# Side-chain preferences of a minibinder against a cellobiose PTS component IIA

The target was component IIA of a PTS family cellobiose porter from the Terrabacteria group, part of a bacterial system that couples sugar uptake to phosphorylation. The site ran along its N-terminal helix and took in a second helical stretch later in the chain.

Target sequence: MEGIESVAFQIIASVGSARSYYIEAIQAAKQGQIKRAKEMVAEGEKEFIQGHHAHAGLIQKEAANESVHLNLILMHAEDQLMSAEGFKIVAEEFIDAYERFEKLESRLS

Starting sequence of the 84-residue minibinder: SPDGPAQRQIRDMFDEFLDIGAIVAGRADPEDGRRLRELIREGRRLAREAAADPDYYSILRRAMARILQFVPEAYERAERRRRQ

Predicted structure:
């Protein structure tokens, strides 16, 4: 098993888990569970950091020695990294929006 | 509904993760490859069985974590064998 493929697989798993947390956080916020949603974003960030750290290791290897051979698994890992960063921003904005809606609804009832 | 767009996106990501895991399994030592394929089959079963479960996202994350924990050990064993 090649070390680059193992690292790419690790990135995909950690970042996929992060994306899953961010998506679940949006669902929790939609149901008024704002505290839970914020906790899920925090858990997602912990998972994302692990994937980002593994990715930084690949960048360091390329900078120090030789070009990293590009393959579909590594390209997919890059796609998942970008996707997870996007979902984090979206989740934070939706949590803010639903938190404001919850406060407004409580004042109107 | 558990099969809305958000859940479908996560299921597609999980299935793709498992498909990539099968490729990794084909490159591992035979014993590690068999074990990894079994974890992958278990992951597919869990995804099907948990589709209506309110803990769906957590179940899939745990399945990914279990598979991921196995991969560094499989890599080190394969490297050791090459050195012999």

No assay was involved: all structures and binding outcomes here were computed predictions.

In the starting model, binder helix 1 lay across both parts of the site, and helix 3 followed the target's N-terminal helix from E2 to E24. Each step made one mutation in the parent, the best design up to that point, and was compared with it. A mutation was carried forward only where stated.

## The target surface from G16 to E24

In step 1, Y57R in binder helix 3 was predicted to bind far worse. The tyrosine had rested against target E24, whereas the arginine variant could not be placed reliably on the target. Arginine might seem a natural partner for glutamate, but binder R61 already paired with E24. A second positive charge may have crowded that pair while giving up the packing of an aromatic ring.

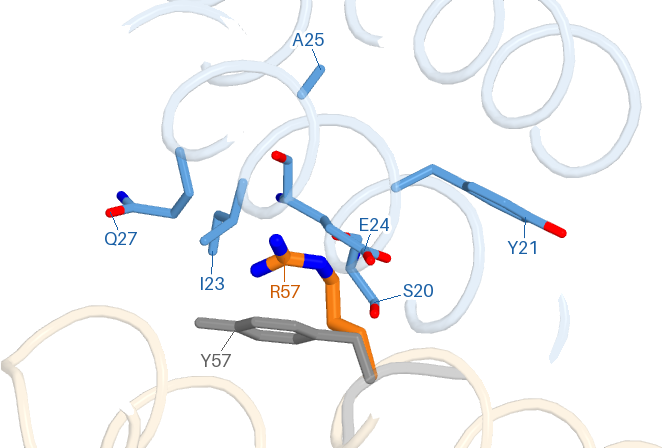
Y57R is laid onto the parent's pose near target I23, E24 and Q27, with the old side chain gray, the new one orange and target residues blue. The close-ups each come from a single predicted structure, whose polar contacts are dashed; the discussion ignores those that don't recur across predictions.

Step 2, M13Q in helix 1, left predicted binding essentially unchanged. Methionine had lain against target G16 and R19. Glutamine stayed against G16 and formed hydrogen bonds to its backbone and to R19, while binder Q9 lost touch with target F87. The polar gains may simply have balanced the lost packing, and the parent kept M13.

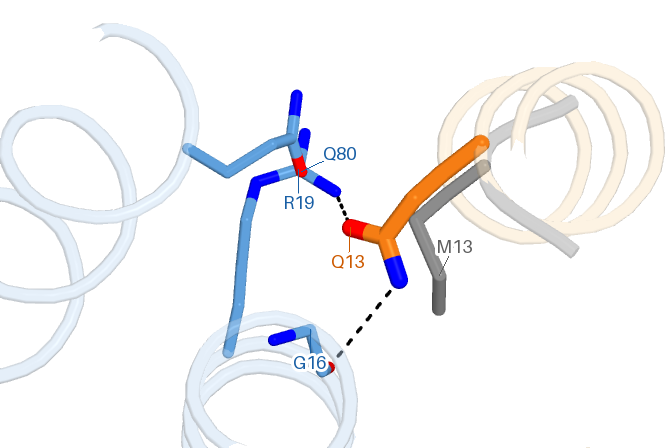
M13Q is shown with target G16, R19 and Q80.

R61W, in helix 3, underperformed by a wide margin in silico in step 3. The arginine had stretched along target S17, S20 and Y21, with a hydrogen bond to S20 and a salt bridge to E24. With tryptophan, the model found no dependable binding mode. A rigid, neutral ring cannot form the salt bridge and probably fitted this polar surface poorly.

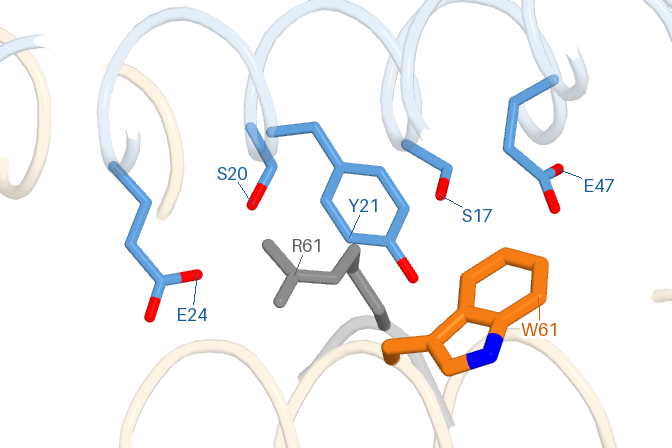
R61W is overlaid on the parent's pose beside target S17, S20, Y21 and E24.

Step 4 made R61N, which was also expected to reduce affinity sharply. The binder's position became uncertain, so no new contacts could be assigned. Asparagine can form hydrogen bonds, but it is short and uncharged, which suggested that polarity alone could not replace arginine's reach to target S20 and E24.

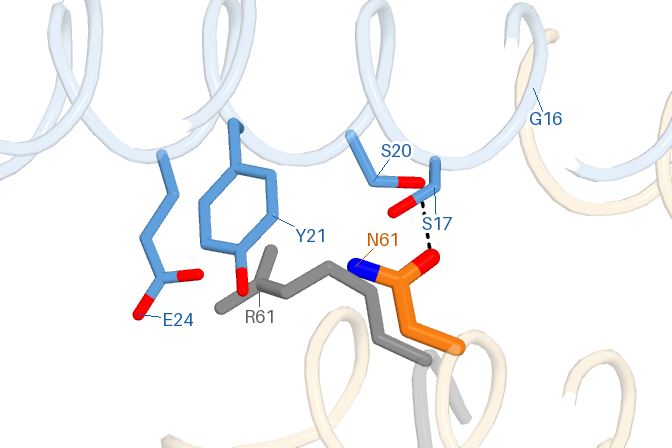
R61N appears with target S17, S20, Y21 and E24.

In step 5, I10K in helix 1 was expected to hurt binding severely. Isoleucine had sat against target S20 and I23, and the lysine variant gave no trustworthy complex. The likely cost was the exchange of a branched hydrocarbon for a charged group that would have to shed water beside the nonpolar I23.

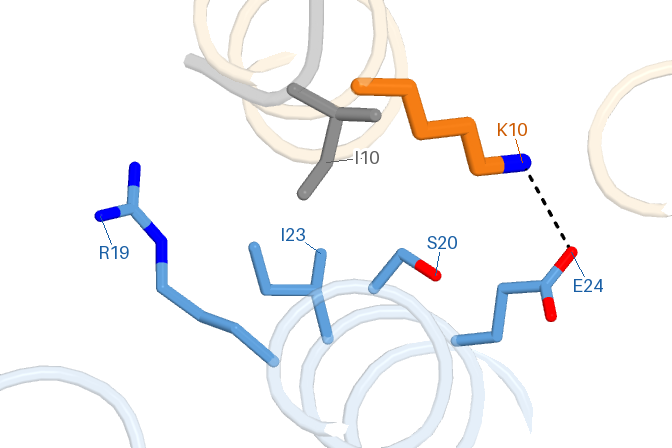
I10K is shown near target R19, S20, I23 and E24.

## The target's N-terminal end

V24L, in helix 1, was predicted to bind better in step 6 and was carried forward. Valine had made no consistent contact with the target, whereas leucine reached M1, E5 and F9. One extra carbon apparently closed a gap, extending the nonpolar interface from the F9 ring toward the start of the target chain.

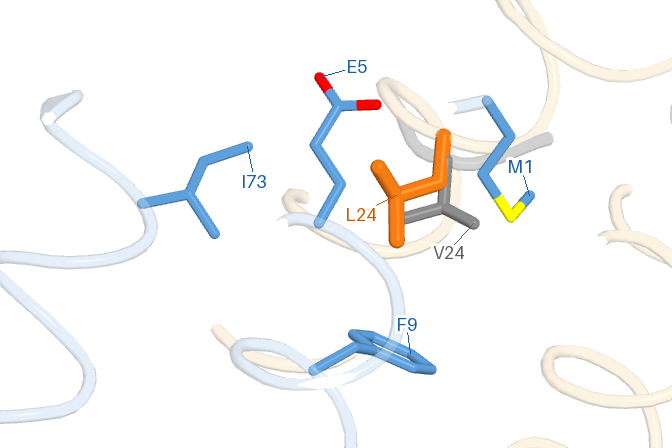
V24L is shown with target M1, E5, F9 and I73.

Step 7 changed the same position with L24R, and the variant fell far below its parent in silico. Leucine's contacts with target M1, E5 and F9 gave way to an unresolved binding mode. Although E5 offered a negative charge nearby, binder R27 already engaged it. Together, valine, leucine and arginine suggested that position 24 needed both sufficient reach and a nonpolar tip.

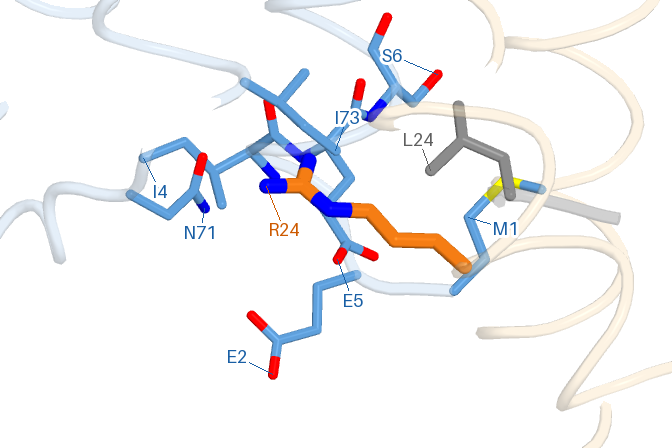
L24R is superimposed on the parent's pose near target M1, E2, E5 and I73.

In step 8, R27F in helix 1 was expected to reduce affinity. Arginine had lain against target M1 and E5, forming a salt bridge with E5 and a backbone-to-backbone hydrogen bond with M1. Phenylalanine made no lasting contact at all. Charge pairing probably held this edge of the interface together in a way that an aromatic ring could not.

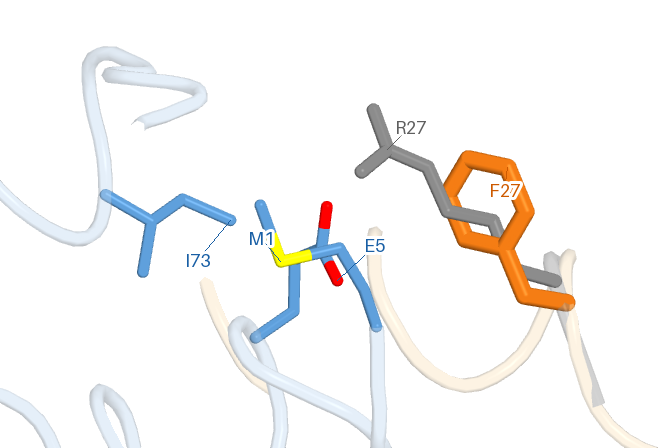
R27F appears beside target M1, E5 and I73.

## Across both helical stretches of the target

Step 9, R61V, was predicted to bind much worse than the L24 parent. The model no longer settled on a clear placement for the binder. Valine is short and nonpolar, so it could supply neither arginine's hydrogen bond to target S20 nor its salt bridge to E24, and it presumably covered less of S17 and Y21.

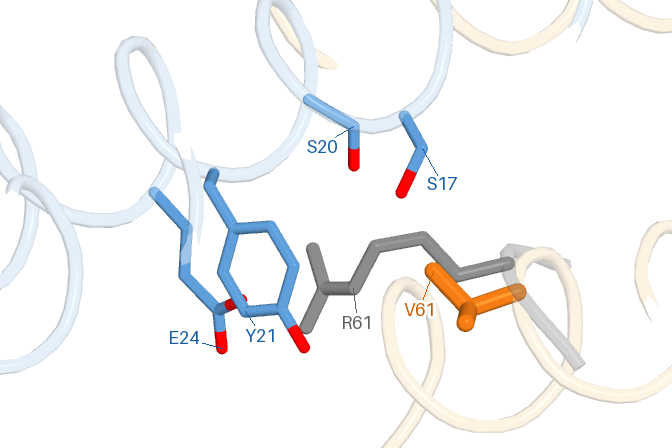
R61V is laid onto the parent's pose with target S17, S20, Y21 and E24.

I20L, in helix 1, underperformed in silico in step 10. Isoleucine had bridged the two parts of the site, touching target F9 on one side and I73 and H76 on the other. Leucine retained only F9. Because these side chains are isomers, the result pointed to shape: branching next to the backbone seemed to suit this space better than branching farther out.

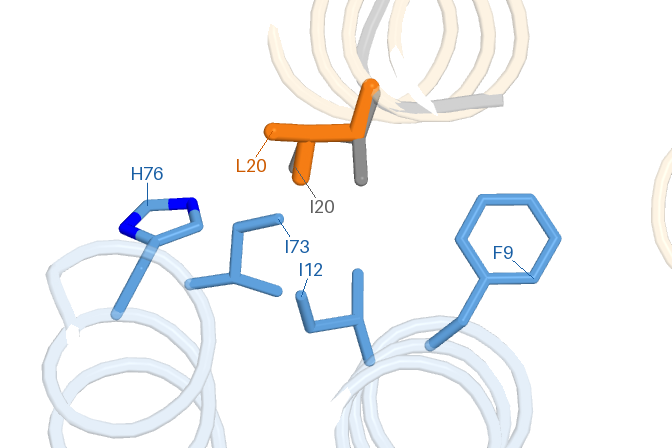
I20L is shown among target F9, I12, I73 and H76.

In step 11, Q9Y in helix 1 was expected to enhance affinity, and it joined V24L in the parent. Glutamine had touched only target F87. Tyrosine kept that contact, added packing against I23 and formed a hydrogen bond to R19. Its chemistry plausibly matched this mixed patch, with a ring for the hydrophobic residues and a hydroxyl available to the arginine.

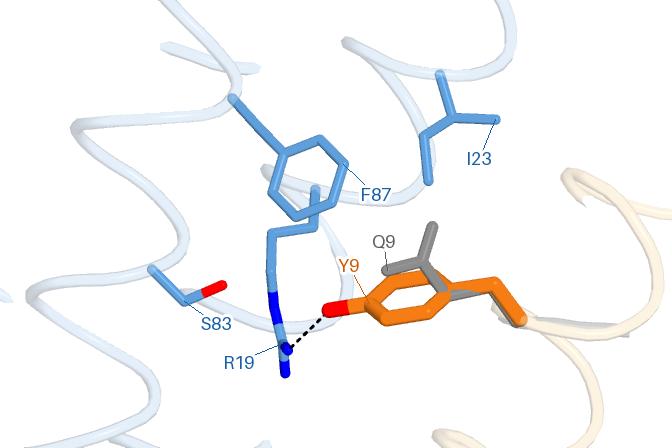
Q9Y is shown with target R19, I23, S83 and F87.

Step 12 introduced I20M, which was predicted to bind worse. In the updated parent, isoleucine contacted target F9 and I73, but methionine met F9 alone. A longer hydrophobic chain therefore did not preserve the bridge, perhaps because it lacked isoleucine's compact, constrained shape.

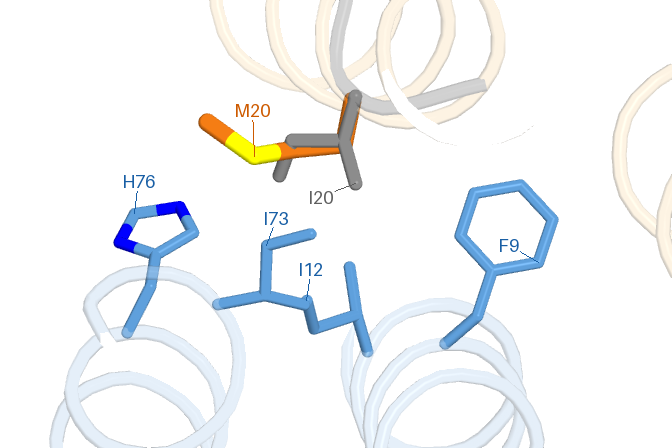
I20M appears with target F9, I12, I73 and H76.

With R61T in step 13, predicted affinity dropped steeply. No well-defined complex replaced the one in which arginine had spanned target S17 to E24. Threonine has roughly the shape of valine with a hydroxyl in place of a methyl group, and that polarity evidently did not make up for the missing length and charge.

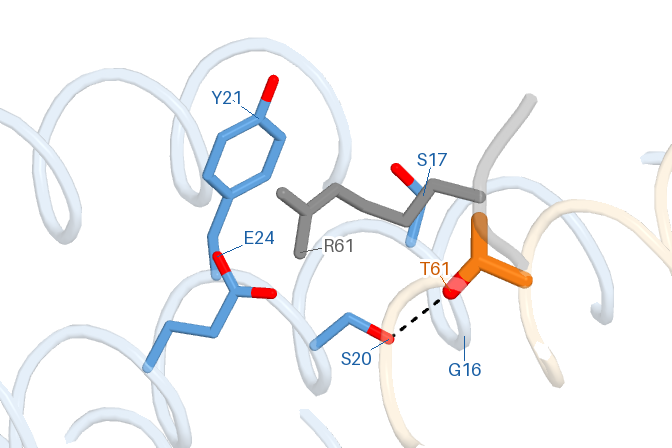
R61T is shown beside target S17, S20, Y21 and E24.

## Target F9 and the helix face beyond it

In step 14, V71M in helix 3 performed on a par with the parent in silico and was not retained. Valine had contacted target S6 and F9. Methionine kept F9 and exchanged S6 for M1, while binder L68 lost its own contact with F9. The larger side chain seemed to redistribute the packing without adding to it.

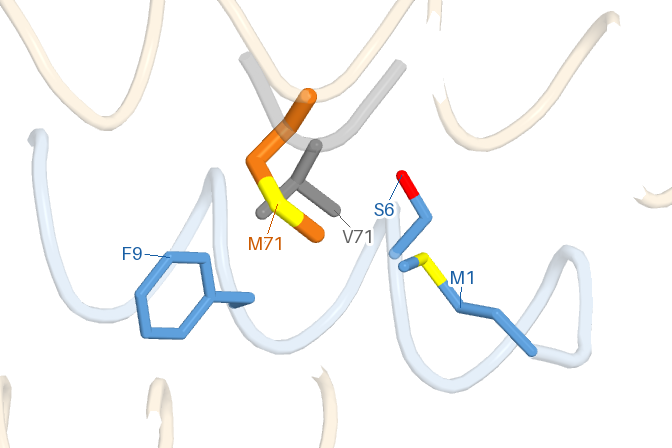
V71M is shown with target M1, S6 and F9.

Step 15 repeated I20L, now alongside Y9, and it was again expected to hurt binding. This time leucine touched target I12 as well as F9, but it still lost the I73 contact made by isoleucine. Every replacement at position 20 shared that loss, suggesting that reaching the target's second helical stretch mattered more than extra contact with the first.

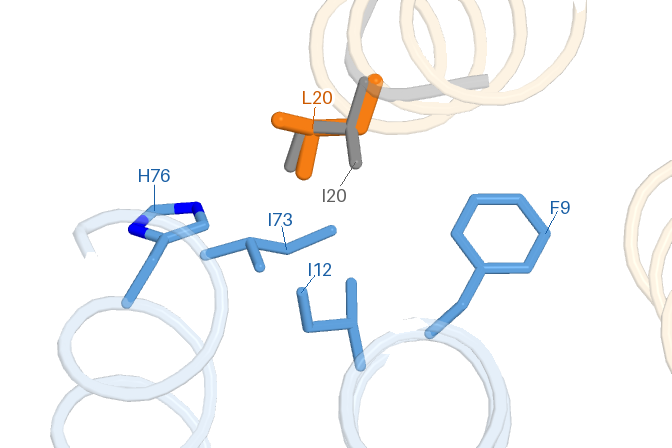
I20L appears beside target F9, I12, I73 and H76.

L68Q, in helix 3, outperformed the parent by a large margin in silico in step 16 and was carried forward. Glutamine lay against target F9, Q10 and A13, just as leucine had, with no new hydrogen bond to the target. Elsewhere, binder M64 gained contacts with target A13 and G16, and binder L24 recovered a contact with M1 that had lapsed in the parent. An amide may have suited the polar surroundings of Q10 and let the helices settle closer, but the contacts did not fully explain so large a gain.

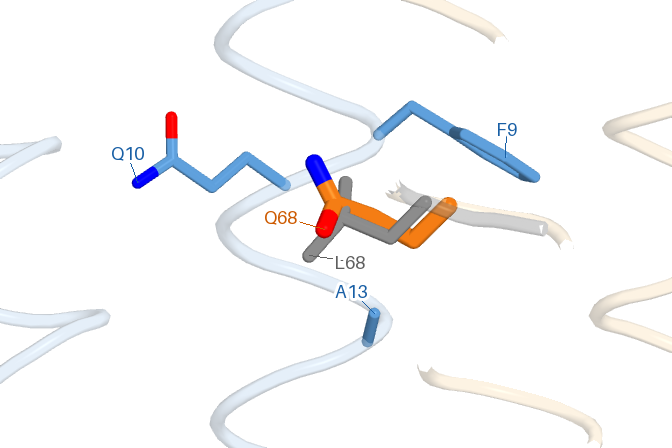
L68Q is shown with target F9, Q10 and A13.

In step 17, R61M was predicted to bind far worse. Methionine still lay along target S17 and S20, but the Y21 contact, the hydrogen bond to S20 and the salt bridge to E24 were gone. Binder Y57 gained packing and a hydrogen bond with target Q27, which did not compensate. Methionine mimics much of arginine's flexible stem, so this result, with the other substitutions here, implicated the charged guanidinium tip.

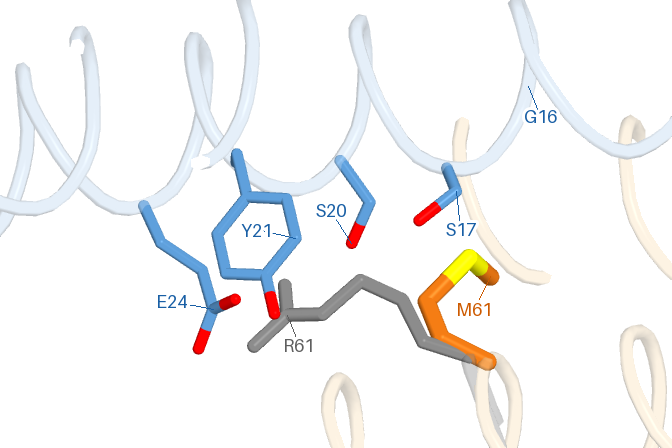
R61M appears with target S17, S20, Y21 and E24.

## The interface as a whole

The best design came from step 16 and carried Q9Y/V24L/L68Q. It was predicted to bind far better than the starting design, and its interface was modelled with confidence.

Final sequence: SPDGPAQRYIRDMFDEFLDIGAILAGRADPEDGRRLRELIREGRRLAREAAADPDYYSILRRAMARIQQFVPEAYERAERRRRQ

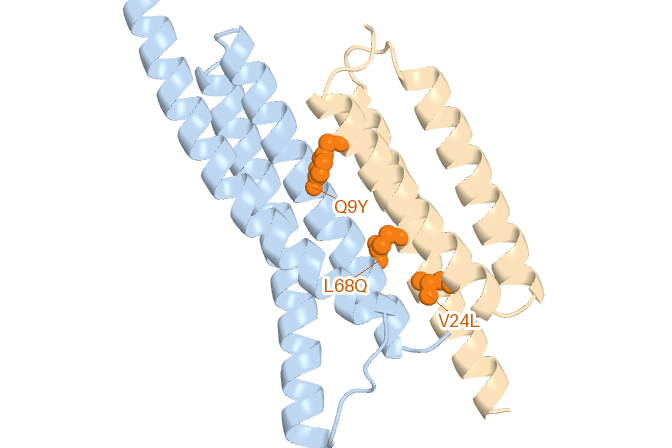
The whole final complex is shown with the target pale blue, the binder pale orange and the side chains of Q9Y/V24L/L68Q as orange spheres.

The predictions favored a binder that surrounded target F9 with hydrophobic side chains, here F17, I20, L24, I67 and V71, and flanked them with salt bridges. Within that cluster, position 20 preferred isoleucine, which also reached target I73, and position 24 preferred leucine, while position 71 accepted valine or methionine. Beside it, facing target Q10, glutamine was strongly favored over leucine at position 68.

The salt bridges came from binder R61 to target E24 and from binder R27 to target E5. Aromatic, small polar and aliphatic replacements at position 61 were all heavily disfavored. Near target I23, the models preferred tyrosine at binder positions 9 and 57 and isoleucine at 10, while position 13 tolerated either methionine or glutamine. The changes to avoid, according to the predictions, were removing either salt-bridging arginine, placing a positive charge at position 10, 24 or 57, and treating leucine or methionine as interchangeable with isoleucine at position 20.